Client: Which surface of the target, bacterial hydroxymyristoyl-ACP dehydratase, does this nanobody cover?

Target sequence: MARVTVADNSPWFAGHFPGNPILPGIAQLHMVAGVVAFSRQESLYIHSLNRVKFKKLVRPGEPMQIHVATAGDDNRYSFRITQDNQDVCSGMMSLADKR

Starting nanobody: QVQLQESGGGLVQAGGSLRLSCAASGSSISNVNMGWYRQAPGKLRELVAAIYRNGRTNYADSVKGRFTISRDNAKNTVYLQMNSLKAEDTAVYYCNAKNPTPFYTIEYWGQGTQVTVSS

Here is the predicted structure of the unmutated complex.
Amino acid sequence: MARVTVADNSPWFAGHFPGNPILPGIAQLHMVAGVVAFSRQESLYIHSLNRVKFKKLVRPGEPMQIHVATAGDDNRYSFRITQDNQDVCSGMMSLADKR
Amino acid sequence: QVQLQESGGGLVQAGGSLRLSCAASGSSISNVNMGWYRQAPGKLRELVAAIYRNGRTNYADSVKGRFTISRDNAKNTVYLQMNSLKAEDTAVYYCNAKNPTPFYTIEYWGQGTQVTVSS
């Protein structure tokens, strides 16, 4: 389980939304892939997504807990993002490396 | 899955020495920033020592000259050599691994090991 905190000055908040900064869902998915890439010490990109669900908004400086597990084969993962034991985002992704 | 496991804590008399170990699994630590933090009862967790991926180190003023952080990449382990221990060094010691990017930080924490310094 990784703890992930987004910087207040992150470009992910620009335009998202004026006066009400919210971490976009795509940035959250990028961070899930980043957790796997760090663990494997590899450059990885999201190949596919499945059953992605967002339940809670994430704001600047709020730490997230990212849980990742292999899901049947080497490149497929189930993931769950929580804050204070409340679900933020969950789903499945497959990752691939560049050749 | 990345995991950090501390060991080497215990009870030691003032003036004594201990060596803490933090064994990492699930990823290599050779390219990450590693650190030791401590928390005494009723106090905030504080940085004790850091070793950056470029080999540079940083120490809290309270431990400079007494503590040494080091890294053994072949064993995937970080150490804290603690000499000339004082009662105020009594705390739970935590290992931390950080992989910051310009826009977010991924980090992992160990469960901690107790160090108790008696007079």
């Amino acid at each position: 389980m990784a703890r992930v905190t987004v910087a207040d000055n992150s470009p992910w908040f620009a335009g998202h939304f004026p006066g009400n900064p919210i971490l976009p869902g795509i940035a959250q998915l990028h961070m899930v892939a980043g957790v796997v890439a760090f663990s494997r010490q590899e450059s990885l990109y999201i190949h596919s997504l499945n059953r992605v669900k967002f339940k809670k908004l994430v704001r600047p400086g709020e730490p997230m807990q990212i849980h990742v597990a292999t899901a049947g084969d080497d490149n497929r993962y189930s993931f769950r993002i929580t804050q204070d034991n409340q679900d933020v985002c969950s789903g499945m992704m497959s990752l691939a490396d560049k050749r | 899955q990345v995991q950090l496991q501390e060991s080497g804590g215990g009870l030691v008399q003032a003036g004594g020495s201990l060596r803490l170990s933090c064994a990492a699994s699930g990823s290599s630590i050779s390219n990450v920033n590693m650190g030791w933090y401590r928390q005494a009862p009723g106090k905030l967790r504080e940085l004790v020592a850091a070793i950056y991926r470029n080999g540079r180190t940083n120490y809290a003023d309270s431990v400079k000259g007494r503590f040494t952080i080091s890294r053994d990449n072949a064993k995937n382990t970080v150490y804290l050599q603690m000499n000339s221990l004082k009662a105020e060094d009594t705390a739970v010691y935590y290992c931390n691994a950080k992989n910051p990017t310009p826009f977010y930080t991924i980090e992992y924490w160990g469960q901690g090991t107790q160090v108790t310094v008696s007079s």

Consultant: It covers the target's N-terminal strand, the loop and short helix that follow, and one face of a longer helix. Every structure and binding outcome here comes from computation, and none from measurement. Residues are numbered sequentially along each chain, not by an antibody scheme. Each step is compared with the baseline, the best design up to that point.

Client: Is there any binding penalty from p.Tyr108Val, in CDR3?

Consultant: Yes, a predicted penalty, so the baseline stays. Binder Tyr108 lies against target Met1, Ala2 and Phe38, spanning the N-terminus and the longer helix. Valine reaches only Ala2 and is probably too short to bridge the two. New hydrogen bonds from binder Gln1 to target Met1 and Ser39 do not make up the loss.

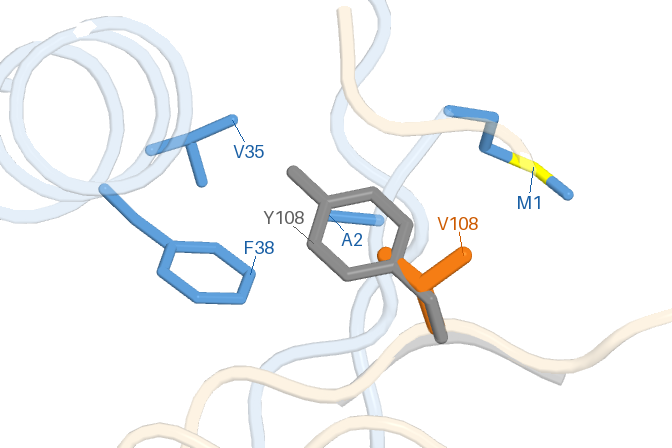
The p.Tyr108Val edit, with the old side chain in gray, the new one in orange, and target Met1, Ala2, Val35 and Phe38 in blue. The close-ups each come from a single predicted structure, whose polar contacts are dashed; a bond that most other predictions lack is treated as absent in the text.

Client: What would you expect from p.Tyr104Trp with p.Tyr108Ile, both in CDR3?

Consultant: Expect weaker binding, likely, so neither is kept. In the baseline, binder Tyr104 sits among target Val4, Val6, Trp12 and Met31. The pair enlarges that ring and removes the one at binder position 108. The variant cannot be placed reliably on the target, so its contacts offer no way to divide the blame.

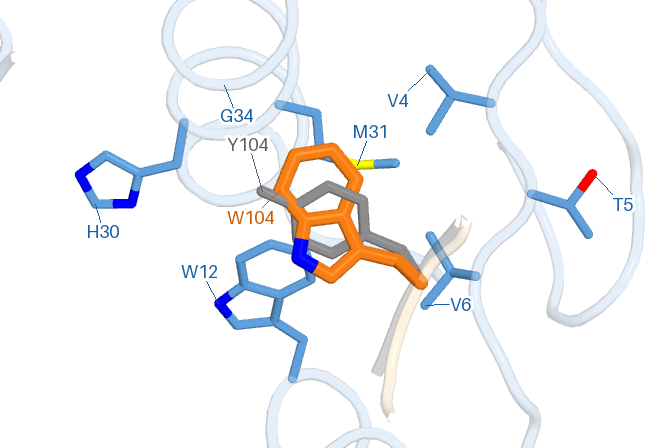
The p.Tyr104Trp edit near target Val4, Val6, Trp12 and Met31.

Client: Which direction does affinity move with p.Tyr108Arg?

Consultant: Sharply downward in the prediction, and tyrosine stays. There is no trustworthy model of the new contacts. A flexible, charged side chain is plausibly a poor substitute for a ring against the nonpolar side chains of target Met1, Ala2 and Phe38.

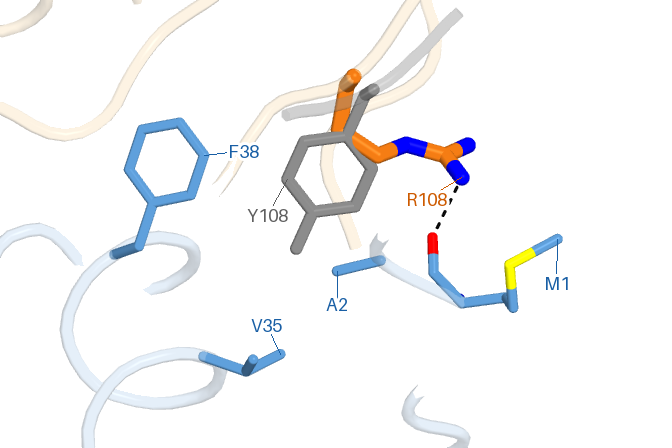
The p.Tyr108Arg edit beside target Met1, Ala2, Val35 and Phe38.

Client: Would p.Gly26Met in CDR1, with p.Phe103Leu in CDR3, count as affinity-maturing?

Consultant: Yes, the pair matures predicted affinity, and both edits enter the baseline. Binder Gly26 offers a backbone hydrogen bond to target Ser39, whereas methionine lays a side chain against target Phe38 and Gln41. Binder Phe103 pairs with the backbone of target Ala7 and rests on Ser10 and Pro11, while leucine only grazes target Val6 and Ser10. Binder Ser27 also gives up contacts with target Phe38, Ser39 and Gln41. The methionine packing may outweigh these losses, but this step cannot separate the edits.

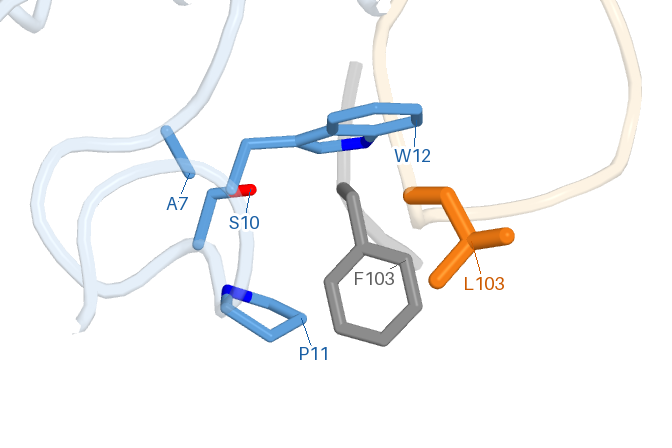
The p.Phe103Leu edit with target Ala7, Ser10, Pro11 and Trp12.

Client: Is the p.Met26Ser variant a stronger or weaker binder than that baseline?

Consultant: Much weaker, as modelled, so methionine stays. Serine loses the packing against target Phe38 and Gln41 and just brushes Ser39. Binder Ser27 regains hydrogen bonds and binder Val2 reaches target Phe38, while binder Ile106 slips off target Gly34. Since only position 26 is edited, this suggests that its long, nonpolar side chain matters more than the recovered hydrogen bonds.

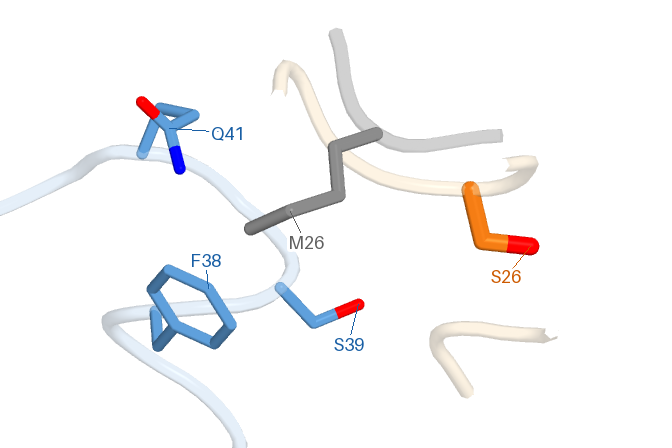
The p.Met26Ser edit beside target Phe38, Ser39 and Gln41.

Client: Estimate whether p.Tyr104Trp with p.Tyr108Asn improves, impairs or maintains binding.

Consultant: The pair is predicted to impair it, and is dropped. In this baseline, binder Tyr104 contacts target Val6 and Met31, and tryptophan adds Val4 and Gly34. Binder Asn108, however, trades all of the tyrosine's packing for a hydrogen bond to the backbone of target Met1. That trade may be the cost, though tryptophan's own effect is unresolved.

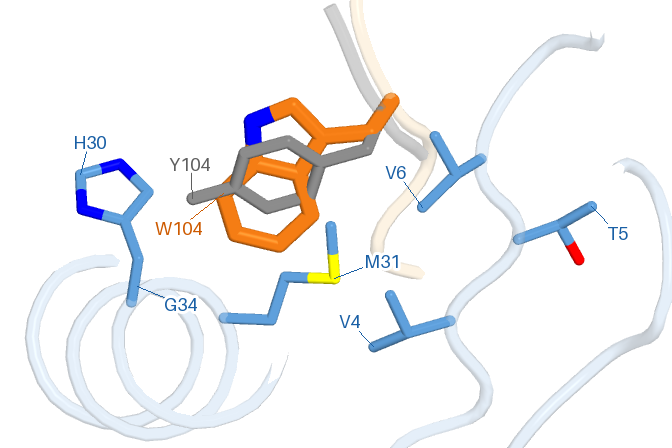
The p.Tyr104Trp edit among target Val4, Val6, Met31 and Gly34.

Client: Any binding penalty from p.Tyr108Leu?

Consultant: Yes, a computed penalty, and the baseline holds. Leucine keeps target Ala2 and Phe38 but misses Met1, and binder Met26 loses its contact with target Phe38. Hydrophobicity alone seems insufficient here, with the reach and flat face of tyrosine probably contributing.

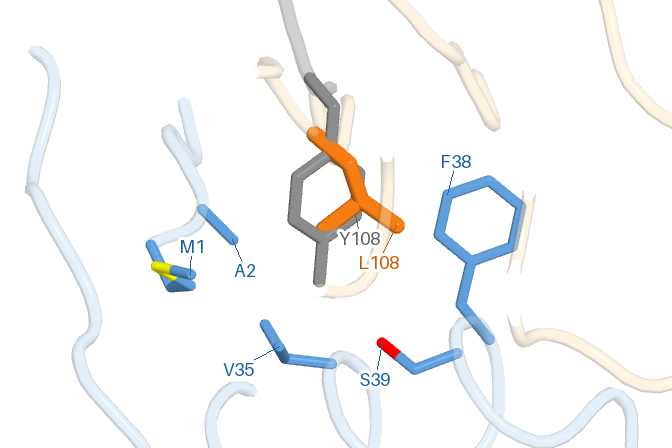
The p.Tyr108Leu edit with target Met1, Ala2 and Phe38.

Client: What would you expect if p.Thr105Val and p.Tyr108Ala were applied to CDR3?

Consultant: Expect weaker binding, so neither carries forward. Binder Val105 keeps threonine's hydrogen bond to target Thr5, which runs backbone to backbone and needs no hydroxyl. Binder Ala108 loses target Met1 and Ala2 and scarcely reaches Phe38. The missing ring is the likelier cause, although neither edit is seen alone.

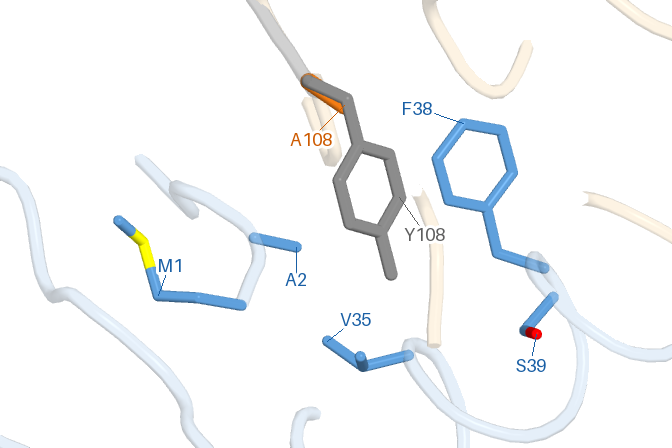
The p.Tyr108Ala edit near target Met1, Ala2 and Phe38.

Client: Which way does affinity move with p.Val32Gln, in CDR1?

Consultant: Downward, by prediction, so valine stays. Both side chains lean on target Phe38, and glutamine adds a hydrogen bond to target Gln41. An extra hydrogen bond need not be a gain, since a longer, polar side chain must give up freedom and water to make it.

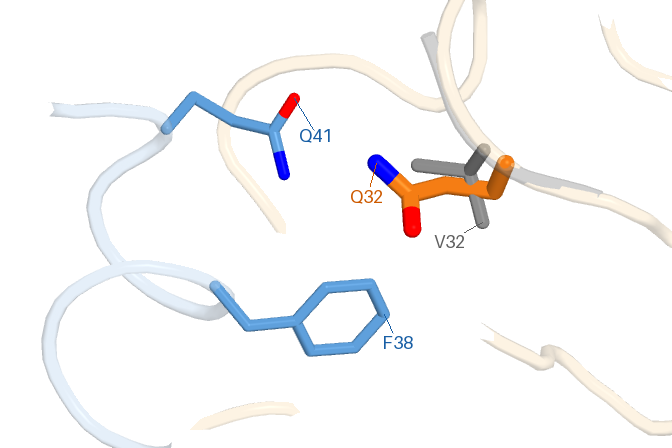
The p.Val32Gln edit beside target Phe38 and Gln41.

Client: Would p.Val32Met be an affinity-maturing edit?

Consultant: No, it erodes predicted affinity and is set aside. Methionine still touches target Phe38, but binder Met26 no longer does. Both longer replacements fare worse, one polar and one nonpolar, which suggests that compact valine fits this space better.

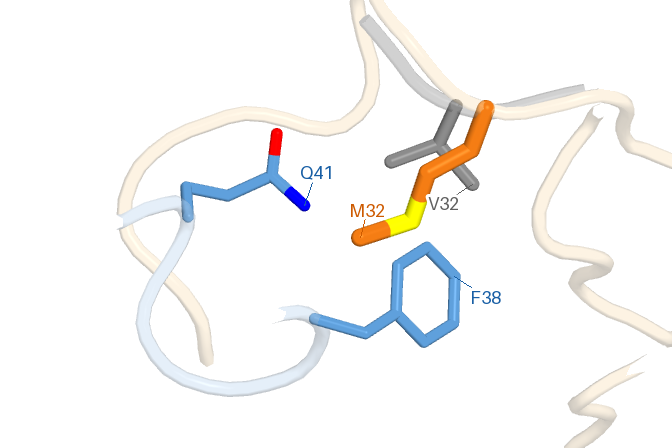
The p.Val32Met edit beside target Phe38 and Gln41.

Client: Is the variant with p.Lys98Asn and p.Ile106Tyr, both in CDR3, stronger or weaker than the baseline?

Consultant: Far weaker in the prediction, and both are discarded. Binder Lys98 only skims target Phe38, but binder Ile106 nestles between strand and helix, against target Val4, Gly34, Val35 and Phe38. Tyrosine may be too bulky there. Without a dependable structure for the variant, that is conjecture, and losing the lysine could also matter.

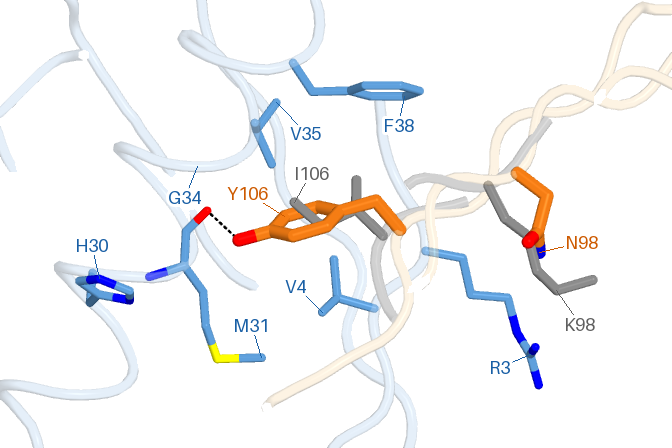
The p.Lys98Asn and p.Ile106Tyr edits with target Val4, Gly34, Val35 and Phe38.

Client: What is your estimate for p.Asn99Leu with p.Tyr108Ile, again in CDR3?

Consultant: They are expected to impair binding severely, so the baseline is unchanged. Binder Asn99 and Tyr108 both rest on target Phe38, so the pair alters that ring's surroundings in two places. No reliable arrangement emerges for the variant, leaving each edit's share unknown.

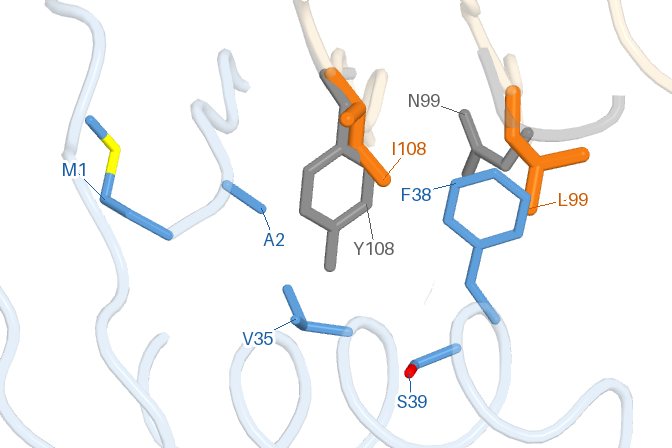
The p.Asn99Leu and p.Tyr108Ile edits with target Met1, Ala2 and Phe38.

Client: Any binding penalty from p.Thr105Tyr with p.Tyr108Arg?

Consultant: Yes, a large predicted one, and neither is kept. The model is too uncertain to say whether binder position 105 still pairs with target Thr5. Arginine at binder position 108 is very damaging by itself in the starting design, so it could account for this result too.

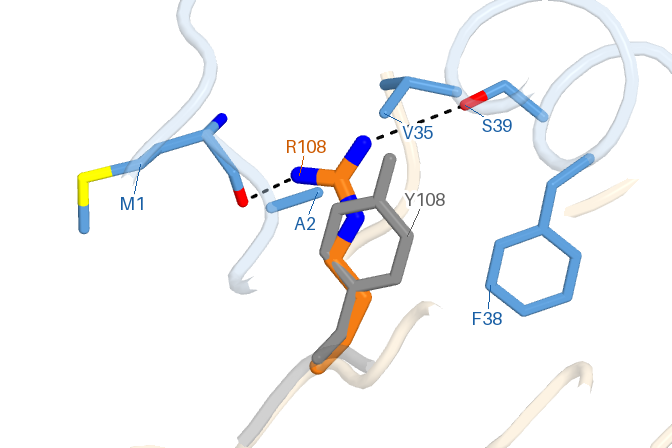
The p.Tyr108Arg edit near target Met1, Ala2, Phe38 and Ser39.

Client: What would you expect from p.Tyr104Glu?

Consultant: Expect stronger binding, probably, and the edit joins the baseline. Tyrosine lies against target Val6 and Met31. Glutamate gives up Val6, keeps Met31 and gains a hydrogen bond to target Trp12. Its carboxylate can accept from the indole NH while its methylenes supply some packing, which may suit this partly polar spot. Binder Ser27 also gains a hydrogen bond to the backbone of target Arg40.

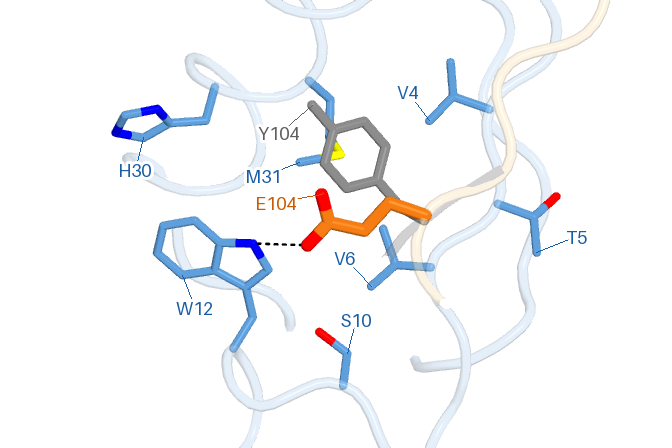
The p.Tyr104Glu edit among target Val6, Ser10, Trp12 and Met31.

Client: Which direction does affinity move with p.Leu103Gln?

Consultant: Nowhere much; predicted affinity stays about level, and leucine remains. In the current baseline, binder Leu103 has a backbone hydrogen bond with target Ala7. Glutamine keeps it, bonds to the backbone of target Asn9 and lies along Asn9 and Ser10, while binder Glu104 gains a hydrogen bond to target Ser10. The added contacts bring no clear benefit, perhaps because they merely replace bonds to water.

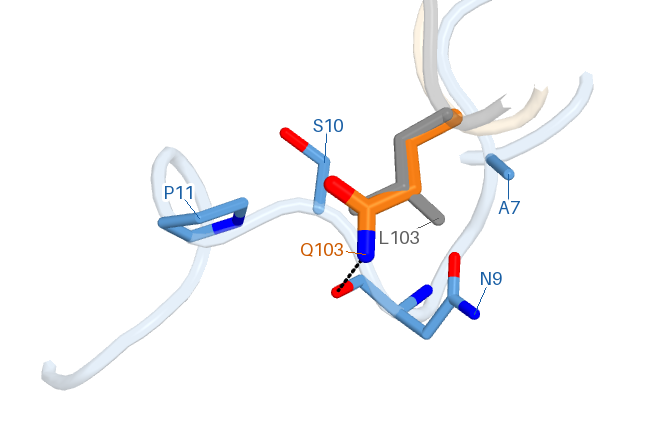
The p.Leu103Gln edit with target Ala7, Asn9, Ser10 and Pro11.

Client: Would p.Ser27Gln in CDR1, with p.Glu104Phe, mature affinity?

Consultant: No, modelled affinity erodes, and both are dropped. Binder Gln27 keeps serine's hydrogen bond to the backbone of target Arg40 and adds one from its own backbone to target Gln41. Binder Phe104 touches target Val6 and Met31 but loses the hydrogen bond to Trp12, and binder Ile106 leaves target Val4. This fits a preference for glutamate at 104, though the edit at 27 may contribute.

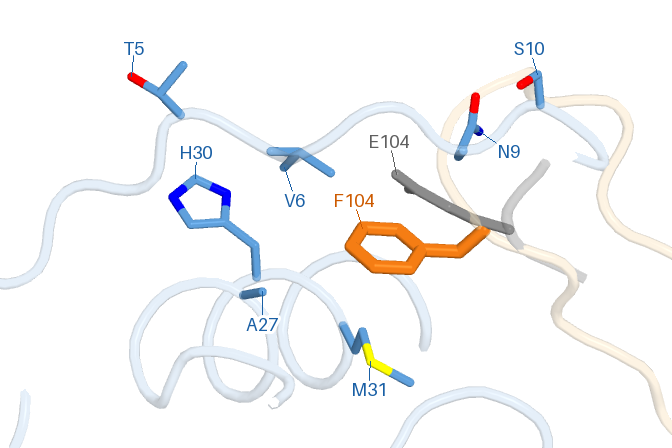
The p.Glu104Phe edit near target Val6, Ser10, His30 and Met31.

Client: Is the variant with p.Ser28Asp in CDR1 and p.Tyr108Pro stronger or weaker?

Consultant: Much weaker, by prediction, so the baseline stands. Binder Ser28 makes only glancing contact with target Gln41, and the variant's own contacts are too uncertain to read. Proline removes the ring packing at binder position 108 and may distort the backbone where binder Glu107 pairs with target Arg3. A cost from the aspartate cannot be excluded.

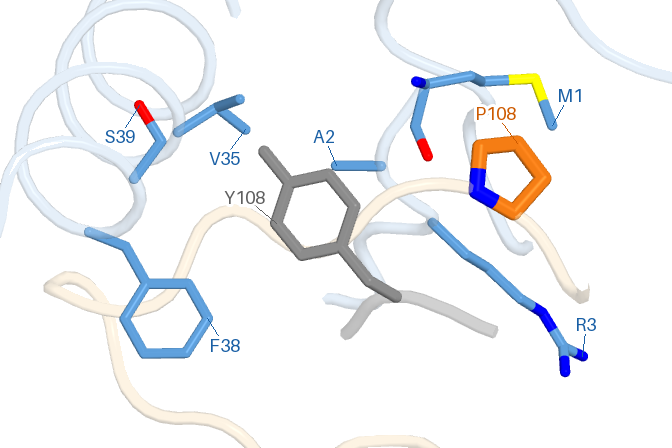
The p.Tyr108Pro edit, with the variant laid onto the earlier design's pose, beside target Met1, Ala2, Arg3 and Phe38.

Client: Which design comes out best overall?

Consultant: The one carrying p.Gly26Met, p.Phe103Leu and p.Tyr104Glu. It is predicted to bind far better than the start, with moderate confidence in the modelled interface.

Final sequence: QVQLQESGGGLVQAGGSLRLSCAASMSSISNVNMGWYRQAPGKLRELVAAIYRNGRTNYADSVKGRFTISRDNAKNTVYLQMNSLKAEDTAVYYCNAKNPTPLETIEYWGQGTQVTVSS

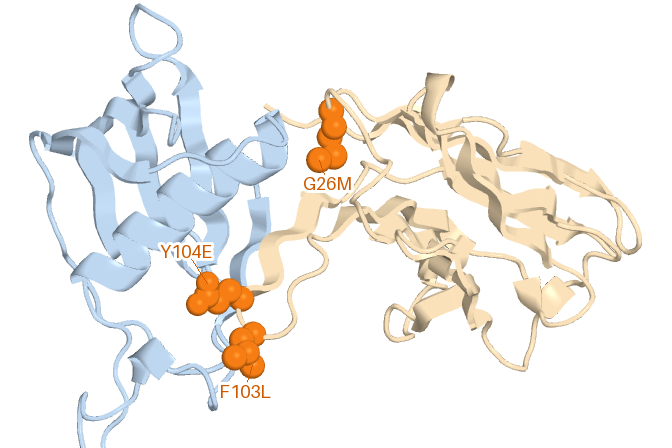
The whole final complex, with the target in pale blue, the binder in pale orange and the side chains that differ from the start as orange spheres.

Client: So what does this target want from a binder?

Consultant: The predictions favor a CDR3 that runs along the target's N-terminal segment, with binder positions 103, 105 and 107 pairing backbone to backbone with target Ala7, Thr5 and Arg3. Leucine and glutamine serve about equally at 103. At binder position 104, they prefer glutamate to tyrosine, apparently for its hydrogen bond to target Trp12.

They also favor surrounding target Phe38 with a long, nonpolar Met26, a compact Val32, a branched Ile106 and an aromatic Tyr108 from the binder, alongside its Asn99. The case for Ile106 and Asn99 is less direct, since each is edited only in a pair. The predictions argue against shrinking binder position 26 to serine, lengthening 32 or, most consistently, replacing Tyr108, whose ring links the target's N-terminus to its longer helix.